Q: What surface of the target does the binder cover?

A: The target is a gamma-glutamylcyclotransferase family protein from a Syntrophomonadaceae bacterium. The binder, a 90-residue minibinder, covers a patch of helices and loops mixing hydrophobic and charged side chains. All structures and binding effects here are computed, not measured.

Q: Here is the target: MGELVFVYGTLMREQGNHRRFFQGNPEVEFVDEGVVEGLGLYKVAAGYPGAVREKGAFTRGEVFRVSRRVLRSLDLLEDEGDLYIRRKTQVRLQSGAMVEAWVYLWNRKPDPKTRVSEHEQPWCSSSPTGKRIL

And the starting binder, our first baseline: SRRRRAARVARELRRAAREVLNRGGGDVSPQLRRYARRLYALADELLRDPDGDLMELAVAYVAFQRAYPEYHGEPLVFDDDELFREFREQ

Structure prediction before any mutation:
């Protein structure tokens, strides 16, 4: 049995924390690409993004099925309860299905100048040396 | 062996966390102190059970690393690939 998680940053395929924690992990299964409506995406730090509730925006990302053990590790990785707050939300999958998944929402007020426009999504690390992004 | 490498990494991470925890209260953010406590505890657990799962230690390390440079610059040096290779080879 697993939990669905929508990720939109470093845990997406081809990104640094995917390679570290998801790739090759039997407790993690890729489900589909997806979109969450009502989330605006921001470059909240060098090397990782954060999404906040924002009317009229959307955030593109990926849905994974993870064990509860992996979910606990993700809470630690994201400093859940301080930097991010984990919430259930509706995700529209690329297949067309709607699923409910956990999403880590940025728990600070983002700088508007760091907004990632919808047409530039999904987020991607801009660092050519990507392996240094933590 | 895997056990020796995991123990070496755990001791190094525990030492780095202890350095933060030994600083005065005003010099360390509450976030960094919390990360250091968690990293210390998980490293300590691995030293008691080296065949345990490394994932929580590895993610605690990543969170600690993200916060540590603001206090100390480059905090410590070991091969990150070695730690993450150990995790994936479980």
């Amino acid at each position: 049995m697993g939990e669905l998680v929508f990720v939109y940053g470093t845990l997406m395929r081809e990104q640094g924390n995917h390679r570290r924690f998801f790739q090759g992990n039997p407790e993690v299964e890729f489900v589909d690409e997806g979109v969450v409506e009502g989330l605006g995406l921001y470059k909240v730090a060098a090397g990782y993004p954060g999404a906040v509730r924002e009317k009229g925006a959307f955030t593109r990302g990926e849905v994974f099925r993870v064990s509860r053990r992996v979910l606990r590790s993700l809470d630690l990785l994201e400093d859940e309860g301080d930097l991010y707050i984990r919430r259930k939300t509706q995700v529209r999958l690329q297949s067309g299905a709607m699923v409910e998944a956990w999403v880590y929402l940025w728990n600070r007020k983002p700088d508007p100048k760091t907004r990632v426009s919808e047409h530039e999504q999904p987020w991607c690390s801009s660092s050519p040396t990507g392996k240094r992004i933590l | 062996s895997r056990r020796r490498r995991a123990a070496r990494v755990a001791r190094e991470l525990r030492r780095a966390a202890r350095e933060v925890l030994n600083r005065g209260g005003g010099d360390v953010s509450p976030q960094l102190r919390r990360y250091a406590r968690r990293l210390y505890a998980l490293a300590d657990e691995l030293l008691r059970d080296p065949d345990g799962d490394l994932m929580e230690l590895a993610v605690a390390y990543v969170a600690f690393q993200r916060a540590y440079p603001e206090y100390h610059g480059e905090p410590l040096v070991f091969d990150d690939d070695e730690l993450f290779r150990e995790f994936r080879e479980q």

Each round swaps binder residues in the baseline, the best design so far. Does proline in place of Arg34 improve affinity?

A: No, predicted affinity drops sharply. Arg34, in the binder's second helix, forms salt bridges with the target's Asp79 and Asp82. Proline lacks that charge and tends to break helices, which may be why no reliable pose emerges.

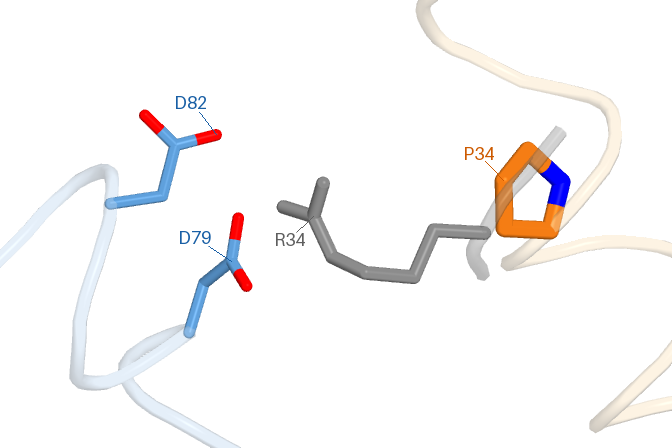
Proline in place of Arg34 near Asp79 and Asp82, with the old side chain gray, the new orange and target residues blue. These views use one predicted model apiece and draw its polar contacts as dashes; the text goes by what most predictions agree on, which may be fewer bonds.

Q: Is histidine in place of Met55 favourable or unfavourable?

A: Unfavourable, as modelled. Met55, in the third helix, rests against the target's Val70 and Ser73. With histidine the pose is uncertain; a rigid, polar ring probably fits less well than a flexible, greasy chain.

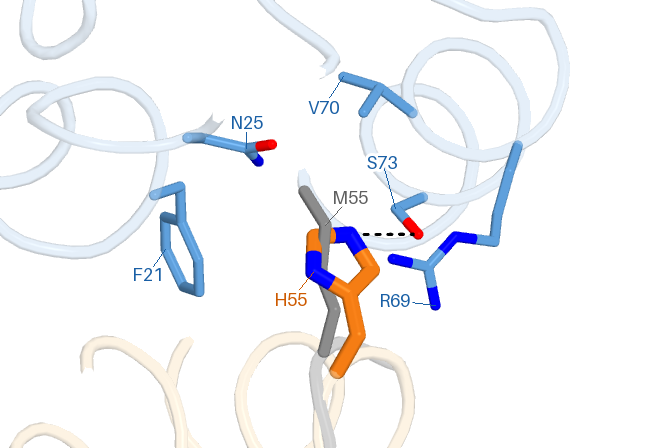
Histidine in place of Met55, with target Phe21, Asn25, Arg69, Val70 and Ser73.

Q: Is tyrosine in place of Arg38 expected to enhance or reduce affinity?

A: Expected to reduce it greatly. Arg38 lies against the target's Leu76, and the variant finds no dependable placement. The ring may be too stiff for this second-helix spot.

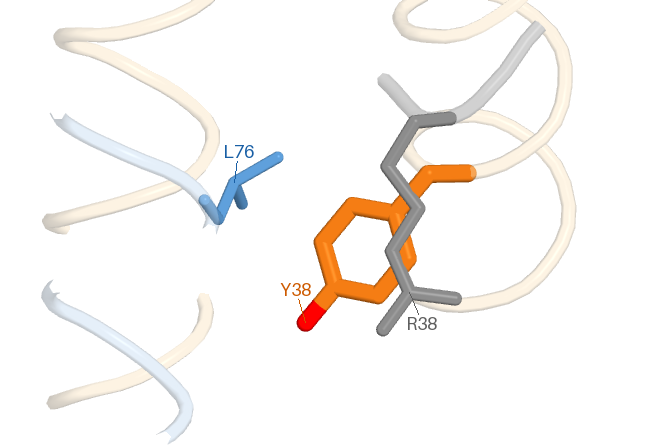
Tyrosine in place of Arg38, beside target Leu76.

Q: Do arginine in place of Gln31 and valine in place of Tyr40 leave affinity intact?

A: Predicted affinity actually increases, giving a new baseline. Both sit in the second helix. Like the glutamine, Arg31 only grazes the target's Asp79, Asp82 and Leu83, while position 40 makes no lasting contact. The binder's Arg66 gains a hydrogen bond to target Thr10. Positive charge near the aspartates may help, but neither swap is isolated.

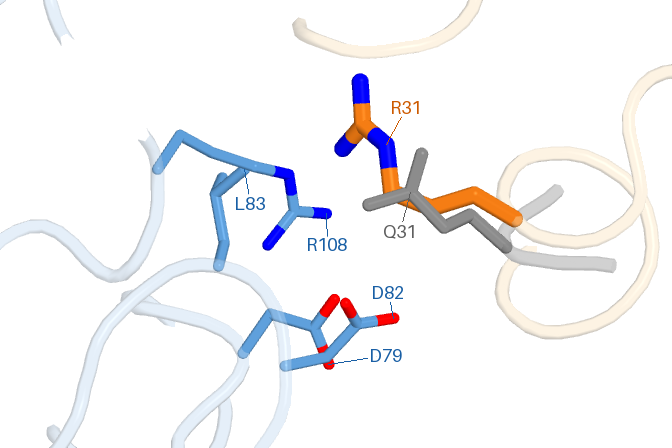
Arginine in place of Gln31, with target Asp79, Asp82, Leu83 and Arg108.

Q: Should leucine in place of Ala58 be carried forward?

A: Yes; it boosts modelled binding and joins the baseline. In the third helix, alanine sits against the target's Phe21, which leucine merely brushes, so local contacts don't explain the gain. Elsewhere, the binder's Tyr35 now leans on target Leu76 and hydrogen-bonds to its backbone.

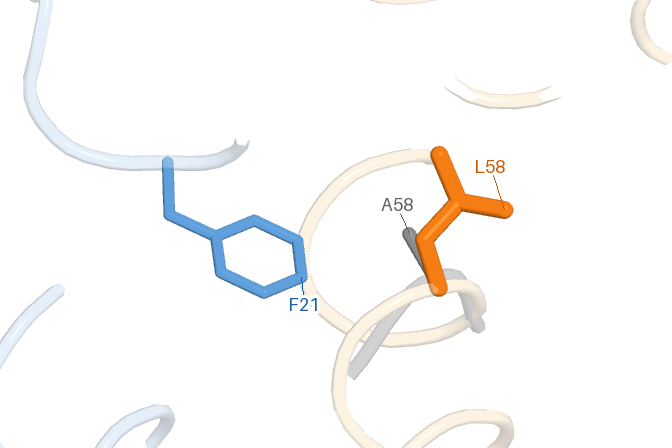
Leucine in place of Ala58, beside target Phe21.

Q: Briefly: phenylalanine in place of Ala63 and binding?

A: It badly impairs predicted binding. The third-helix alanine skims the target's Leu76 and Leu77. Phenylalanine presses on Leu77, but the binder shifts and, despite new contacts elsewhere, loses both Arg34 salt bridges and Tyr35's hydrogen bond to Leu76. There seems to be too little room.

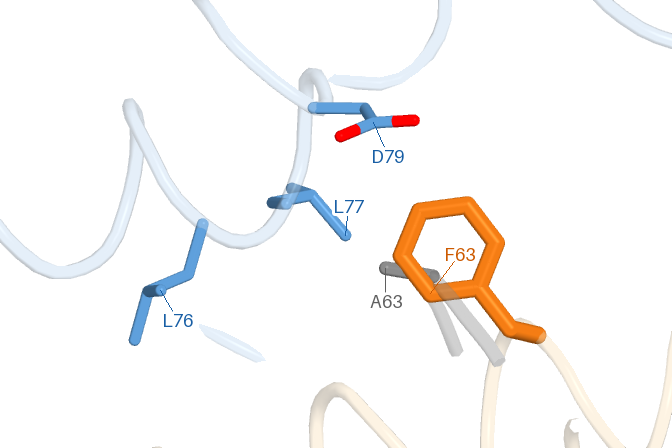
Phenylalanine in place of Ala63, with target Leu76, Leu77 and Asp79.

Q: Do glutamate in place of Arg31 and lysine in place of Arg38 improve affinity?

A: No, computed affinity falls steeply. In the current baseline, Arg31 pairs with the target's Asp79 and touches Leu83; glutamate loses both, only grazing target Arg108. Lys38 keeps the Leu76 contact and bridges to Asp79. Reversing a charge beside an acidic loop is the likelier culprit, though the swaps come together.

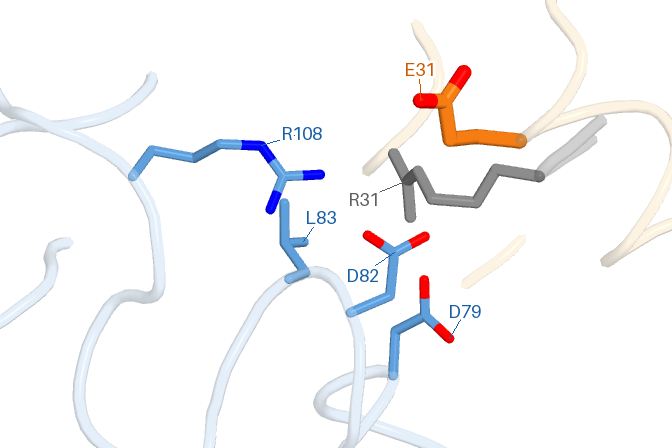
Glutamate in place of Arg31, with target Asp79, Asp82, Leu83 and Arg108.

Q: Are tyrosine in place of Leu58 and methionine in place of Arg88 favourable or unfavourable?

A: Strongly unfavourable, by prediction. Tyr58 meets the target's Arg20 and Phe21 more fully than leucine, while position 88, in the fourth helix, remains marginal. But the binder's Phe84 leaves Phe21, its Tyr35 leaves target Leu76, and its Arg66 loses a salt bridge to target Glu78. The tyrosine may crowd its neighbours, though methionine could contribute.

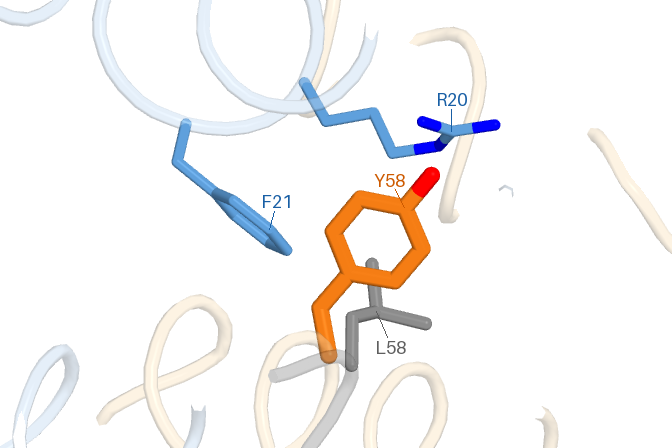
Tyrosine in place of Leu58, with target Arg20 and Phe21.

Q: Is phenylalanine in place of Val62 expected to enhance or reduce affinity?

A: Expected to reduce it substantially. This third-helix valine nestles against the target's Phe21 and Leu77. Phenylalanine also reaches Asn17 and Arg20, but the binder's Asp80 loses its salt bridge to Arg20. Extra bulk apparently disturbs an existing fit.

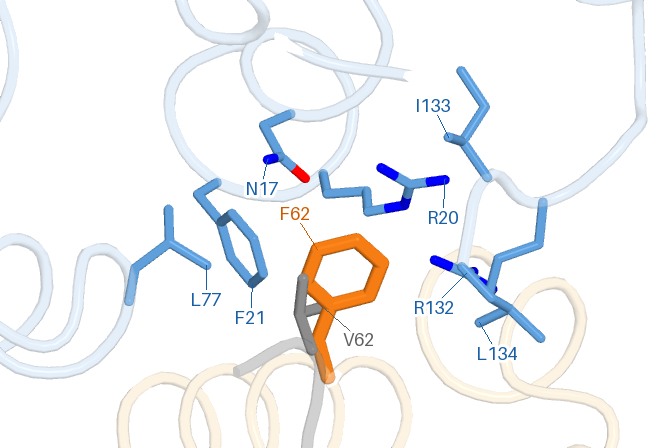
Phenylalanine in place of Val62, with target Asn17, Arg20, Phe21, Leu77 and Arg132 to Leu134.

Q: Do glutamate in place of Asp53 and glycine in place of Glu56 leave affinity intact?

A: No, modelled affinity plunges. Asp53, in a loop, pairs with the target's Arg69, and Glu56 skims target Ser73 and Leu76. The variant has no trustworthy pose. The longer acid might misplace the charge, or glycine might loosen the third helix.

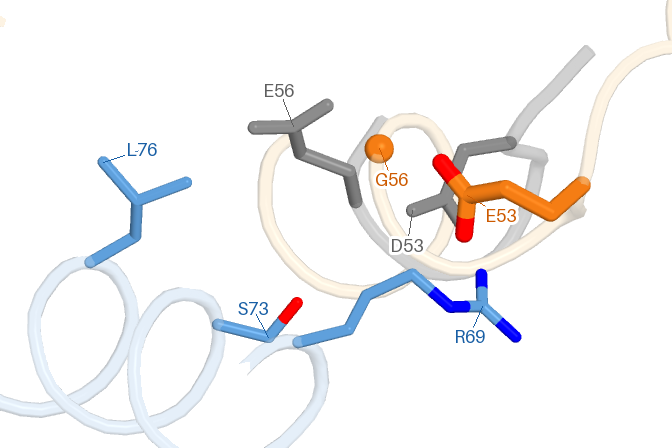
Glutamate in place of Asp53 and glycine in place of Glu56, overlaid on the baseline pose, with target Arg69, Ser73 and Leu76.

Q: Should phenylalanine in place of Val62, now with valine in place of the binder's Gly73, be carried forward?

A: No; the pair undermines predicted binding. Phe62 contacts the target's Arg20 and Phe21 but gives up Leu77, and loop position 73 makes no stable contact. The binder's Asp80 again loses Arg20, and its Tyr35 loses target Leu76. Both results suggest that phenylalanine is oversized here.

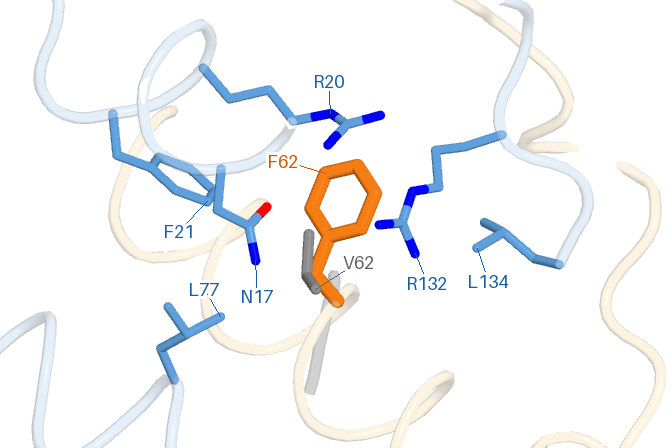
Phenylalanine in place of Val62, with target Asn17, Arg20, Phe21, Leu77, Arg132 and Leu134.

Q: Briefly: glutamine in place of Arg34 and binding?

A: It severely impairs computed binding. Both salt bridges vanish, leaving a faint touch on the target's Asp82, and the binder's Tyr35 slips off target Leu76. Since glutamine suits helices, unlike proline, the charge itself appears to matter.

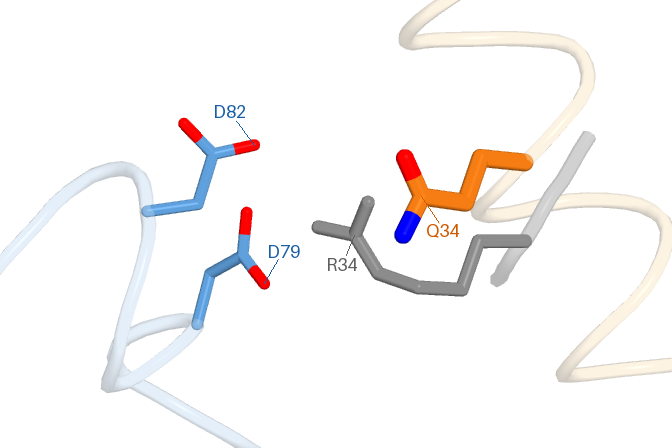
Glutamine in place of Arg34, with target Asp79 and Asp82.

Q: Does alanine in place of Val59 improve affinity?

A: Yes, predicted affinity improves, and this becomes the baseline. Alanine keeps this third-helix position's contacts with the target's Phe21, Ser73 and Leu77, dropping Leu76, which the binder's Tyr35 also releases. The binder's Met55 gains contact with Ser73, and its Glu56 bridges to target Arg72. A smaller side chain may let the helix settle better.

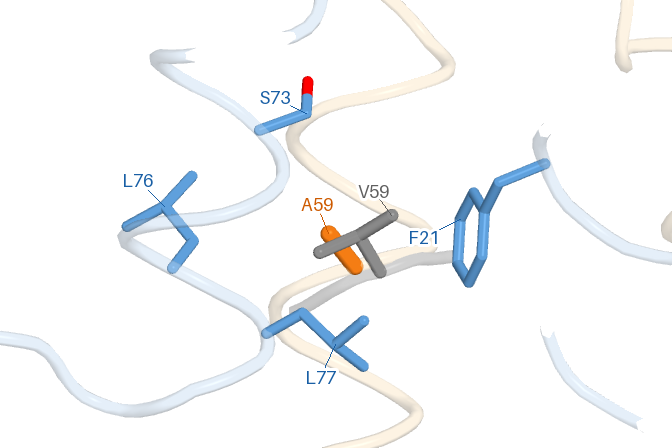
Alanine in place of Val59, with target Phe21, Ser73, Leu76 and Leu77.

Q: Are phenylalanine in place of Arg38 and glutamine in place of Glu89 favourable or unfavourable?

A: Very unfavourable, as modelled. Arg38 by now both covers the target's Leu76 and pairs with Asp79, whereas fourth-helix Glu89 has no consistent partner. No convincing pose remains. The earlier tyrosine result points toward the ring at 38, without clearing the other swap.

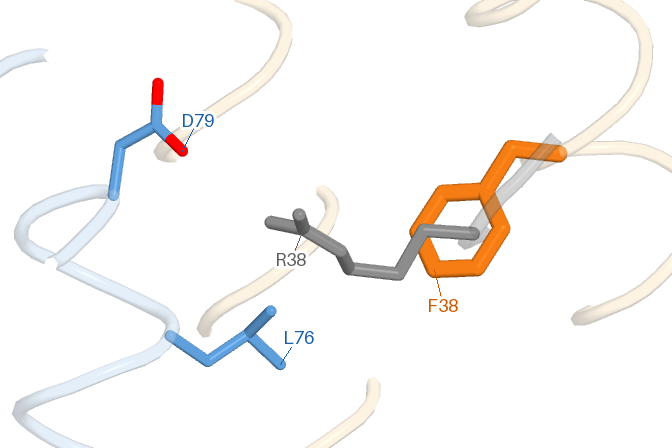
Phenylalanine in place of Arg38, with target Leu76 and Asp79.

Q: Are alanine in place of Arg11 and leucine in place of Tyr35 expected to enhance or reduce affinity?

A: Expected to enhance it, so both enter the baseline. Position 11, in the first helix, has no regular target contact. Leu35 still rests on the target's Asp79 without tyrosine's hydrogen bond, and the binder's Arg31 regains a salt bridge there. Leucine may make room for that pairing, though credit can't be divided.

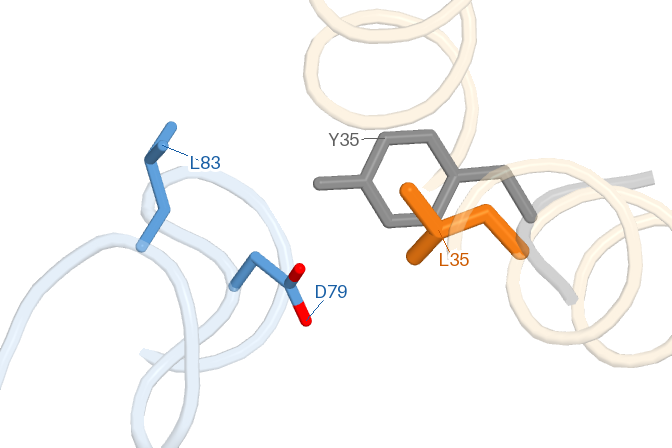
Leucine in place of Tyr35, with target Asp79 and Leu83.

Q: Do alanine in place of Leu58 and leucine in place of Phe87 leave affinity intact?

A: Computed affinity actually rises, and both are kept. Position 58 contacts the target's Phe21 either way. In the fourth helix, Phe87 only skims target Arg20 and Phe21, whereas leucine sits firmly on Phe21. Since Leu58 helped earlier, the best size there may depend on its neighbours.

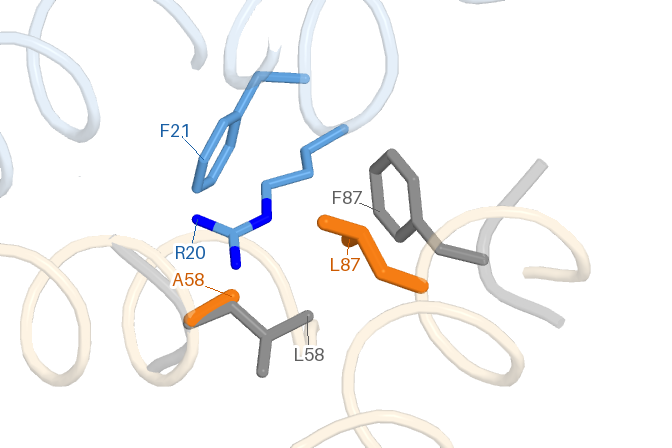
Leucine in place of Phe87 and alanine in place of Leu58, with target Arg20 and Phe21.

Q: Which design is best overall?

A: That last one, predicted to bind far better than the start, with a confidently modelled interface. It carries Ala11, Arg31, Leu35, Val40, Ala59 and Leu87, with Ala58 restored.

Its sequence: SRRRRAARVAAELRRAAREVLNRGGGDVSPRLRRLARRLVALADELLRDPDGDLMELAAAYVAFQRAYPEYHGEPLVFDDDELFRELREQ

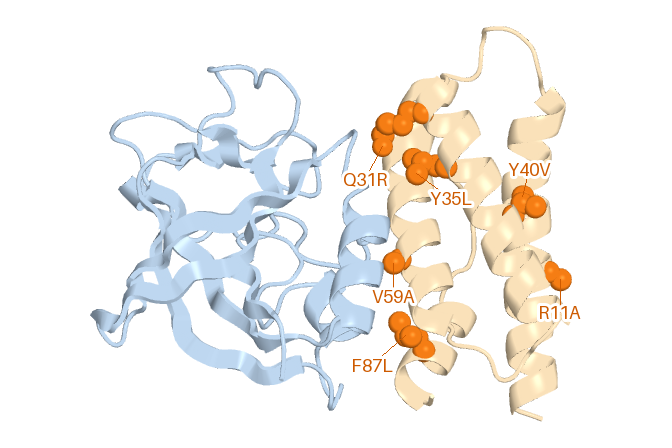
The final complex, target pale blue and binder pale orange, with side chains that differ from the start as orange spheres.

Q: What does this target want from a binder?

A: The predictions favour positive charge facing the target's Asp79 and Asp82, above all the binder's Arg34, supported by Arg31 and Arg38. Along the target's Phe21 and Leu77, they favour compact hydrophobic side chains: alanine at binder positions 59 and 63, valine at 62, and alanine at 58 together with leucine at 87. Flexible Met55 and the binder's Phe84 complete the cover over Phe21.

Around that core, the best model pairs the binder's Asp53, Glu56 and Asp80 with target arginines, and its Arg66 with target Glu78, though none is varied alone. The predictions argue against removing the charge at 34, histidine at 55 and aromatic rings at 38, 62 or 63, and less certainly against glutamate at 31 and tyrosine at 58.